# Designing a minibinder for very short patch repair endonuclease

The target is the bacterial very short patch repair endonuclease.

Target sequence: MDTLTPQERSERMSRVKGRNTKPELVVRRLVTALGHRYRLHYGKVPGKPDLAFPGRRKAIFVHGCFWHRHPDPTCPLARLPKSRLDFWLPKLEANRERDLAKRAQLEALGWSVIEIWECELTRAPEQLTERIMDFLGPSQSAMKHLPPDRDEAPAAGP

Starting binder sequence: DDDEEEEMLEDFYEMFEGMSDEEREEILENPGPFTGGMPEYMKEMMLDLLREMMEEEEEERRQ

Here is the predicted structure of the unmutated complex.
């Protein structure tokens, strides 16, 4: 079996990546519809949050339930495979541990963090919208009519 | 995000690369035990990668 160079592997992966619908895209559209501007995949803070609001020190992570091992025991998307657990368990547990560390690092820097799970998009979309509205507060447009409200106090996460 | 998806595909690639053709065919024929609760878009991405790997390897053997 031939081993691909790193560049050849990246090119092959690029051809496959364009064929999915991401939970992140749904959340991005929702946040935009609620009137908020954001930075995508913000690499200037630990964790590279999927959506960042740096002026308010708020971050949103959007987790696939399977890959990030959603802890809700009722989530069907988090059901473990029945084969190759020698591969799956170390990978999925490492992902969960990494997520916990990223959040703790952000919170130690004074950021507020919310995590959105893939299954919420279908099982509880109205409740998800309310969680995001509560987390973000008034839209950026609404906040422009209030003098110096760019420095919302970094709250402990919800 | 793009980095997470790329990491996922790289991990899948390395795992599949170490499998025999018979193991790979079993996954293609009956993916459920291997995929668990994986959502359909992710399952399709993984299986498409596996099919592409096997097609390229078959073409290489014919040359």
């Amino acid at each position: 079996m031939d081993t691909l160079t790193p560049q050849e592997r990246s090119e092959r992966m690029s051809r496959v990546k364009g064929r999915n619908t991401k939970p992140e895209l749904v959340v991005r559209r929702l946040v935009t519809a609620l009137g908020h501007r954001y930075r995508l995949h913000y690499g200037k803070v630990p964790g590279k949050p999927d959506l960042a609001f740096p002026g308010r020190r708020k971050a949103i992570f959007v987790h696939g339930c399977f890959w990030h091992r959603h802890p809700d025991p009722t989530c069907p998307l988090a059901r473990l495979p029945k084969s190759r657990l020698d591969f799956w368990l170390p990978k999925l547990e490492a992902n969960r541990e990494r997520d916990l560390a990223k959040r703790a690092q952000l919170e130690a820097l004074g950021w507020s963090v919310i995590e959105i799970w893939e299954c919420e998009l279908t099982r509880a979309p109205e409740q998800l919208t309310e969680r995001i509205m509560d987390f973000l507060g008034p839209s950026q447009s609404a906040m422009k009519h209030l003098p110096p409200d760019r420095d919302e106090a970094p709250a402990a996460g919800p | 995000d793009d980095d997470e998806e790329e990491e996922m595909l790289e991990d899948f690639y390395e795992m599949f690369e170490g499998m025999s053709d018979e193991e790979r065919e079993e996954i293609l024929e009956n993916p459920g035990p291997f995929t668990g609760g994986m959502p359909e878009y992710m399952k399709e991405m993984m299986l498409d990668l596996l099919r592409e790997m096997m097609e390229e390897e078959e073409e290489e053997r014919r040359q």

All structures and effects on binding described here are a model's predictions, presumably reasonable but not measured.

## 1. What does R24H do in the binder's second helix?

Predicted affinity increases over the starting design, so this variant becomes the reference. The arginine has no lasting contact with the target, whereas the histidine ring rests against target M1. Along the binder's first helix, D11 also gains contact with target W88, E14 with target F87 and M15 with target R84, while binder F34 leaves R84. The benefit may come from these adjustments as much as from the histidine itself.

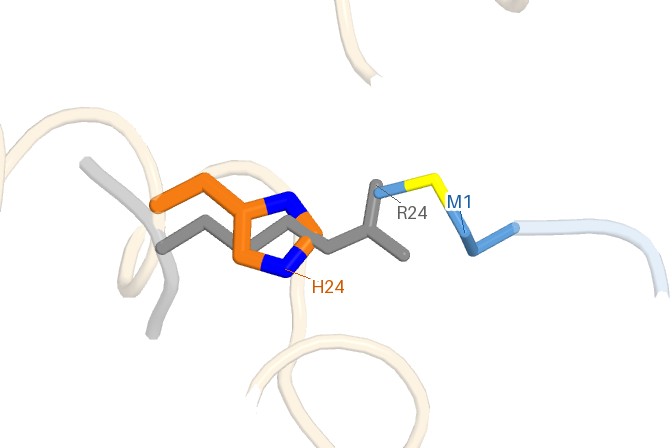
R24H beside target M1, with the old side chain in gray, the new one in orange and target residues in blue. These views use one predicted model apiece and draw its polar contacts as dashes; the discussion ignores those that don't recur across predictions.

## 2. How does E14I fare in the first helix?

The mutation is predicted to be harmful, and the reference stands. Binder E14 lies against target F87 and forms a salt bridge with target K91. Isoleucine keeps the contact with the aromatic ring but has no charge to offer the lysine. Losing that pairing probably costs more than a hydrophobic side chain can repay here.

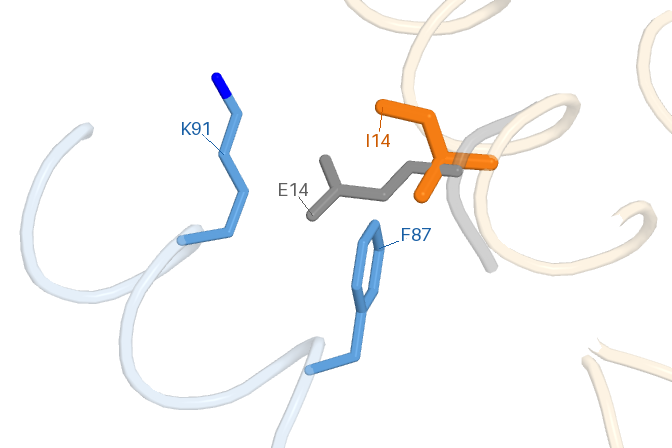
E14I with target F87 and K91.

## 3. What happens with D1Q at the binder's N-terminus?

Predicted affinity is essentially unchanged, so the mutation is not kept. Binder D1 touches target H41 and sits near the like charge of target D50. Glutamine preserves the contact and removes the charge, which suggests that repulsion at this loop position matters little.

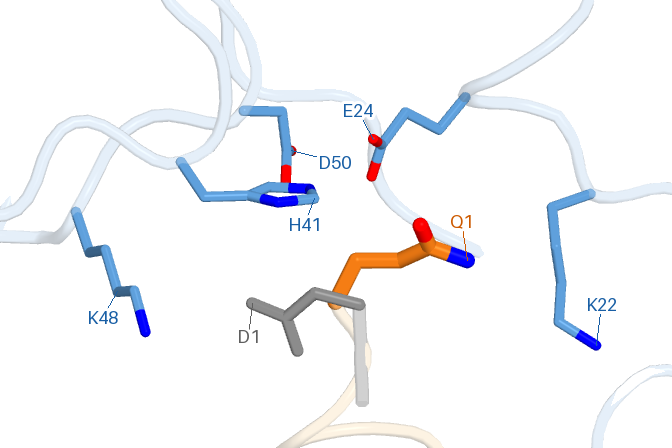
D1Q with target K22, E24, H41, K48 and D50.

## 4. What follows from T35S+E57L?

Predicted affinity decreases sharply, and neither mutation is adopted. In the binder's third helix, threonine and serine alike only graze target F66 and P81. Position 57, in the fourth helix, trades a faint contact with target M1 for one with target D2. Binder L49, E52 and M53 all lose contact with target R12, but the marginal contacts of the mutated residues do not explain so large a drop.

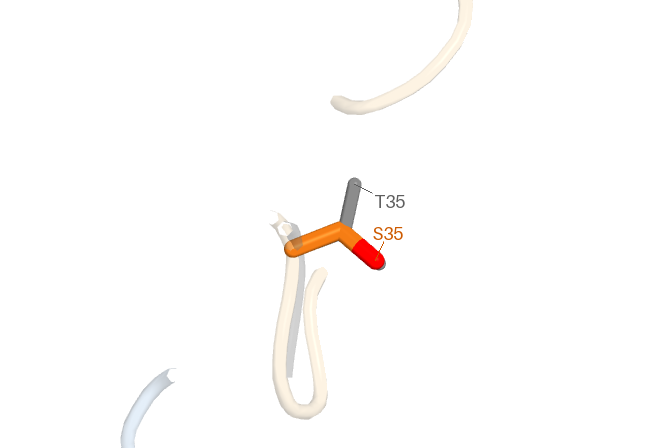
T35S, with no target residue near enough to be drawn.

## 5. What does M53Y+E57L do in the fourth helix?

Predicted affinity is higher, and both mutations enter the reference. Binder M53 lies against target M1 and R12, while the tyrosine meets target L4, a suitable hydrophobic partner for its ring. Binder L57 has no stable contact. Elsewhere, binder E17 gains a salt bridge with target R9, and binder E60 is no longer near the like charge of target D2.

Neither mutation is tested alone, so the credit is shared. Since E57L appears here too, T35S becomes the likelier cause of the drop in variant 4.

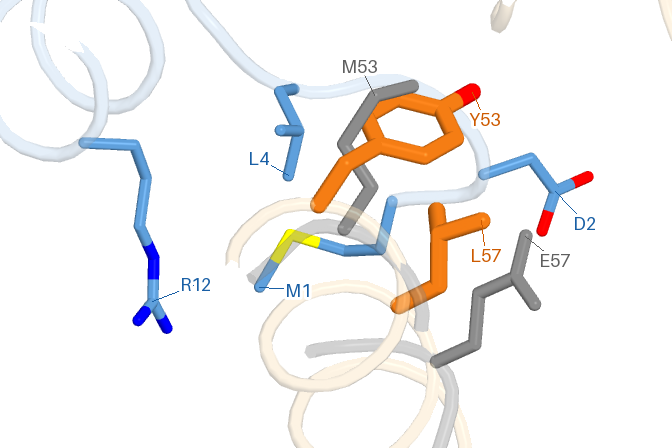
M53Y+E57L with target M1, D2, L4 and R12.

## 6. How does the binder respond to G37R+Y53F?

Predicted affinity is far lower, and the reference is retained. The model cannot place this variant reliably, so its new contacts are unknown. In the reference, binder G37 sits in the loop after the third helix and makes a backbone-to-backbone hydrogen bond with target R79, while binder Y53 touches target L4. Phenylalanine removes only a hydroxyl, so a bulky arginine in the glycine loop is the stronger suspect, though unproven.

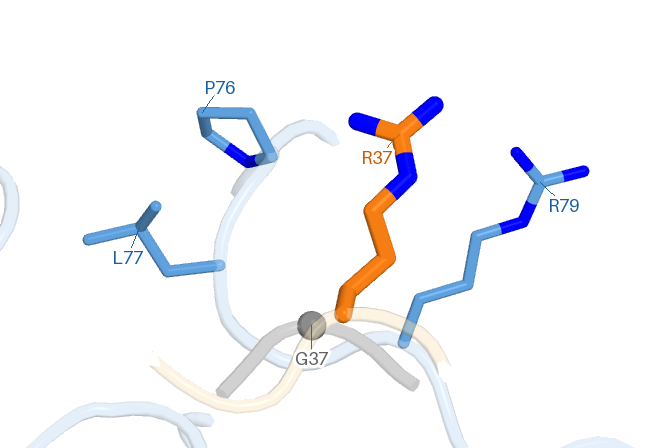
G37R with target P76, L77 and R79.

## 7. What about G36L+M38N in the same loop?

The pair is predicted to be very harmful and is discarded. The backbone of binder G36 hydrogen bonds to target R79, and binder M38 nestles against target F66 and W88. In the variant, the hydrogen bond is gone and L36 reaches target F66, P81 and W88, while the polar N38 only brushes target L77. Leucine apparently cannot make up for the combined loss of the backbone bond and the methionine's fit.

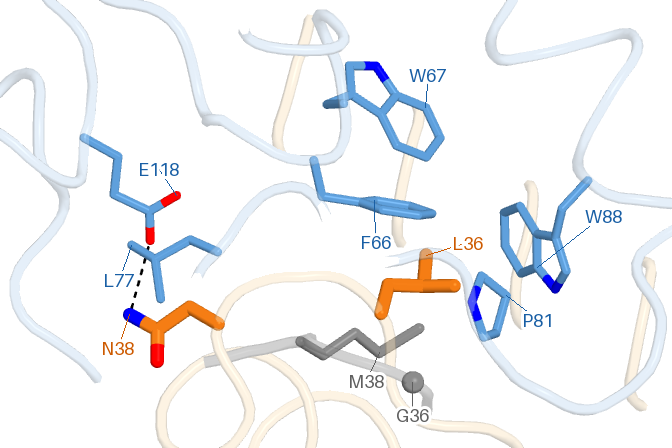
G36L+M38N with target F66, W67, L77, P81, W88 and E118, the old binder overlaid on the new pose.

## 8. What is the effect of E4H early in the first helix?

Predicted affinity decreases, so the glutamate stays. Binder E4 lies along target W67 and H68 and hydrogen bonds to H68. Histidine retains only a glancing contact with H68, and binder P39 also loses touch with target E118. The flexible glutamate probably reaches its partner in a way that a stiffer ring cannot.

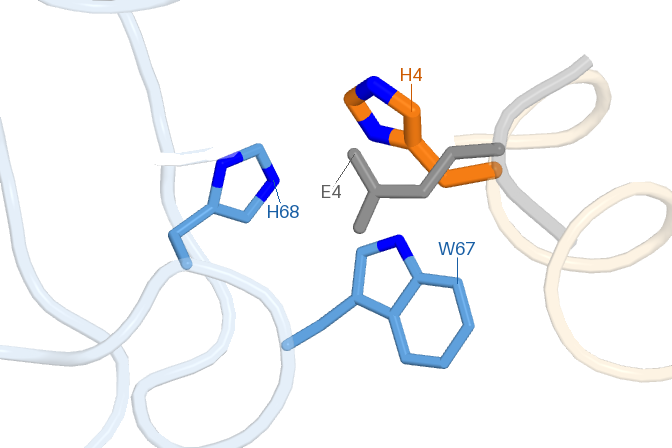
E4H with target W67 and H68.

## 9. How does E7I+L9F affect the first helix?

A large decrease in affinity is predicted, and the reference holds. Binder E7 forms a salt bridge with target R98, whereas isoleucine finds no consistent partner. Binder L9 touches target M13 and K17, and phenylalanine keeps only M13. The whole binder shifts, with its D3 losing a salt bridge to target K48 and its E4 losing the hydrogen bond to target H68. The missing charge, the bulkier ring or both could unseat the helix.

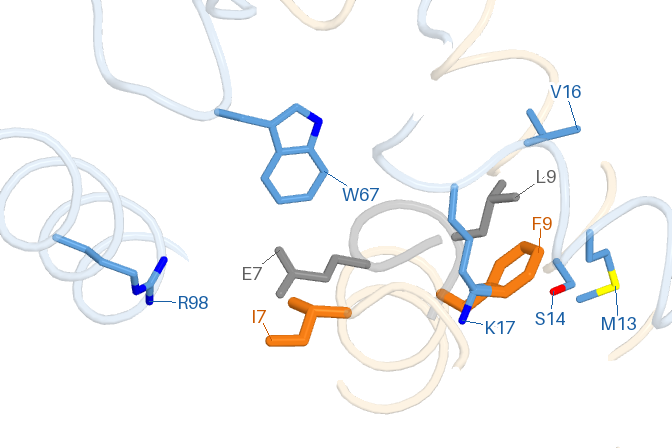
E7I+L9F with target M13, S14, V16, K17, W67 and R98.

## 10. What comes of Y13W, midway along that helix?

The mutation is predicted to be harmless but no improvement, and it is left out. Binder Y13 touches target L4, R9, R12 and M13, and tryptophan keeps all but M13. Binder E10 and E17 lose salt bridges to target R9, while binder L9 gains contact with target V16 and binder E52 with target R15. The site seems to accept either ring, with gains and losses roughly cancelling.

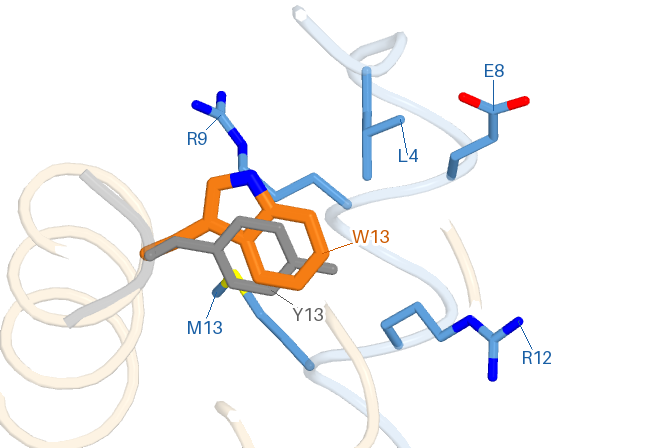
Y13W with target L4, E8, R9, R12 and M13.

## 11. What does P33E do in the third helix?

Predicted affinity is lower, and proline is retained. Both residues make backbone hydrogen bonds with target K82 and S83, and glutamate adds side-chain contact with K82. The local contacts therefore do not explain the result. Proline's rigidity may help hold the binder in shape, and farther away, binder Y13 loses contact with target R12 and M13.

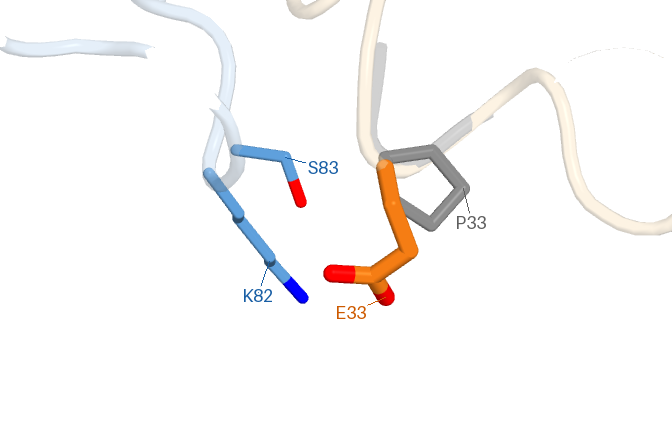
P33E with target K82 and S83.

## 12. How does E5Q+F12L fare in the first helix?

Predicted affinity decreases steeply, so the reference remains. Binder E5 touches target K17, hydrogen bonds to the backbone of target G18 and forms a salt bridge with target K22. Glutamine keeps only the K17 contact. Leucine at position 12 still meets target W88, but offers less surface than phenylalanine, and binder D11 also loses contact with that tryptophan. This variant alone cannot separate the two mutations.

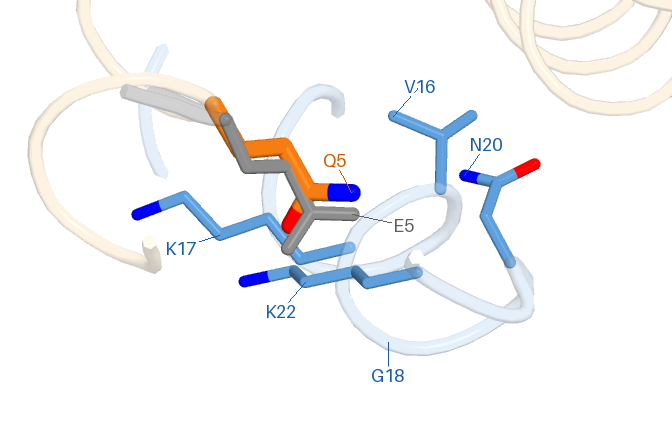
E5Q with target V16, K17, G18, N20 and K22.

## 13. What happens with D1G+D11A?

The pair is predicted to be helpful and is carried into a new reference. At the binder's N-terminus, glycine gives up the backbone hydrogen bond to target E24 and most contact with target H41, but removes the negative charge near target D50. In the first helix, A11 keeps the aspartate's contacts with target W67, W88 and K91 while losing its salt bridge to K91. Binder M15 gains a backbone hydrogen bond to target R84, and binder Y53 leaves target L4.

Alanine favors helices and may suit the neighboring tryptophans better than a charged group. The neutral result for D1Q also points toward D11A, but glycine could contribute in its own way.

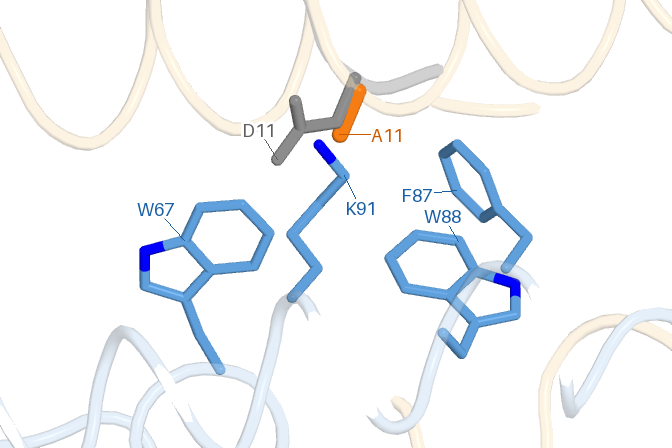
D11A with target W67, F87, W88 and K91.

## 14. What does E5Q do on its own?

Predicted affinity stays about level, and the reference keeps E5. Glutamine loses the salt bridge with target K22, but this time retains both the contact with target K17 and the hydrogen bond to the backbone of target G18. The charge thus appears dispensable. This implicates F12L in variant 12, although the reference has changed since then.

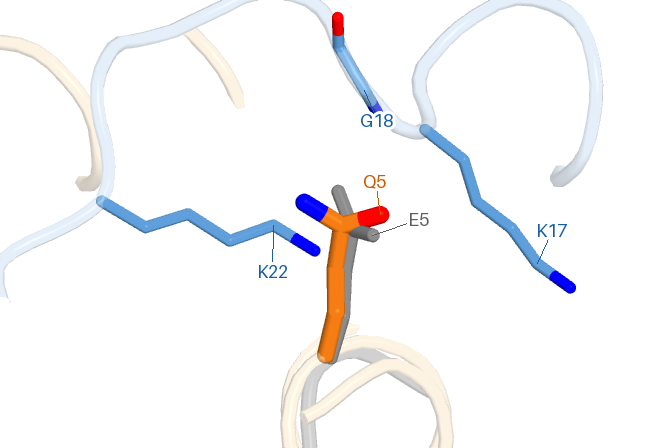
E5Q with target K17, G18 and K22.

## 15. What is the result of E7Y+P33Q?

Predicted affinity is lower, and both mutations are dropped. Tyrosine at binder position 7 exchanges the salt bridge with target R98 for contact with target W67. Binder Q33 preserves the backbone hydrogen bonds with target K82 and S83. Either mutation could be responsible, since variant 9 also loses the R98 bridge and variant 11 also loses the proline.

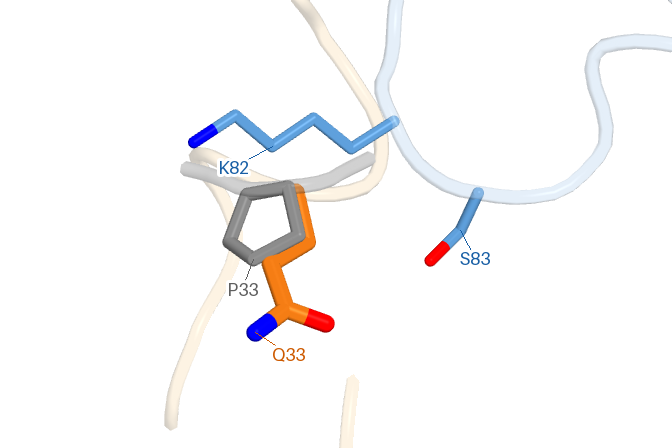
P33Q with target K82 and S83.

## 16. How does the binder respond to A11L+G37I?

The combination is predicted to be severely harmful and is not kept. No trustworthy bound arrangement emerges, so only the old contacts are known. Leucine might crowd the space that binder A11 occupies among target W67, W88 and K91. Branched isoleucine might distort the loop where binder G37 bonds to the backbone of target R79. The result echoes variant 6, though G37 is never changed alone.

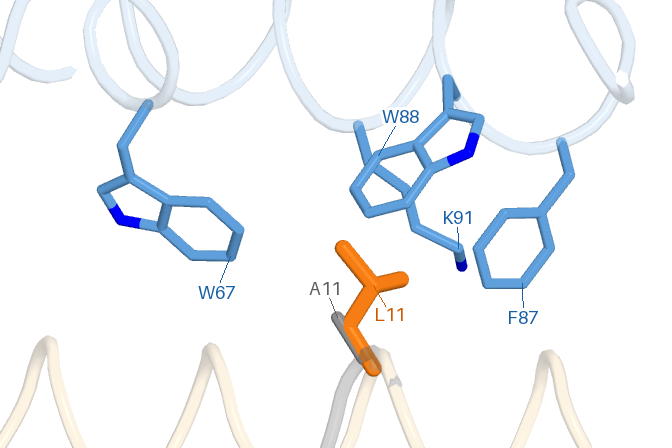
A11L with target W67, F87, W88 and K91.

## 17. What does Y41Q+E56K do in the fourth helix?

Predicted affinity decreases greatly, leaving the reference as it is. The model again finds no dependable placement. In the reference, binder Y41 rests against target N20 and binder E56 forms a salt bridge with target R12. Glutamine removes the broad ring, and lysine would put a positive charge near that arginine, so either could contribute.

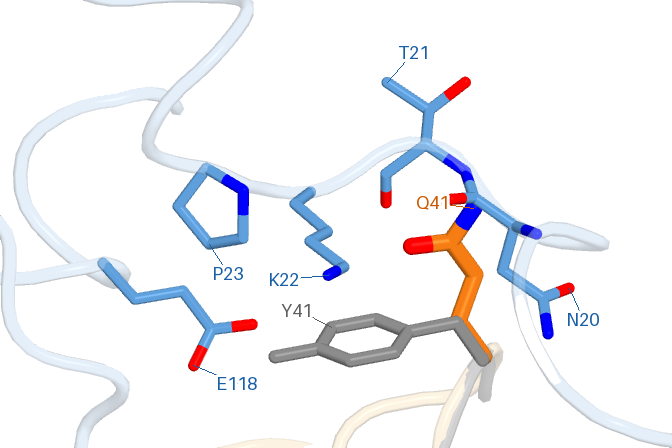
Y41Q with target N20, T21, K22, P23 and E118, the variant overlaid on the earlier design's pose.

## The best design and what this target wants

The best design is variant 13, carrying D1G+D11A+R24H+M53Y+E57L. Its predicted affinity is far higher than that of the starting binder, and its interface is modelled with confidence.

Final binder sequence: GDDEEEEMLEAFYEMFEGMSDEEHEEILENPGPFTGGMPEYMKEMMLDLLREYMEELEEERRQ

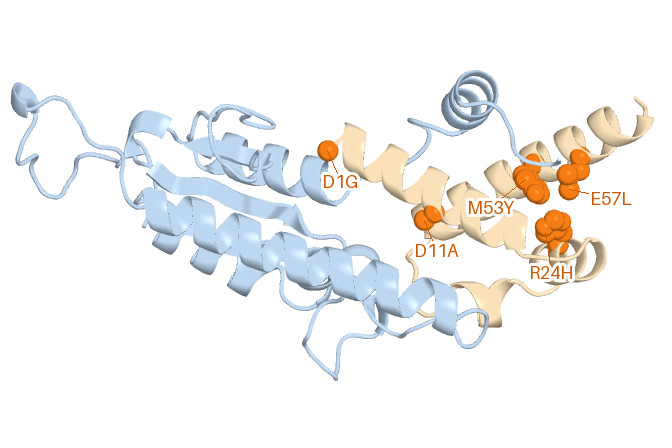
The final complex, with the target in pale blue, the binder in pale orange and the side chains that differ from the start as orange spheres.

The predictions favor hydrophobic side chains against the aromatic patch of target F66, W67, F87 and W88. Binder M8, F12, M15, M38 and M42 cover it, with a small alanine at position 11. Binder L9, M45 and L49 meet target M13 and V16, while position 13 accepts tyrosine or tryptophan beside target L4.

Around these contacts, the predictions favor acidic residues. Binder E4 pairs with target H68 and binder E14 with target K91, and replacing either alone lowers predicted affinity. Evidence for binder E7 with target R98, and binder E56 with target R12, comes only from paired mutations. Charge appears optional at binder positions 1, 5 and 11.

Finally, the predictions favor keeping binder P33, G36 and G37, whose backbones bond to target R79, K82 and S83. They argue against replacing that proline and, less directly, against bulky residues at those glycines, smaller ones at binder F12, T35 or Y41, and positive charge facing target R12.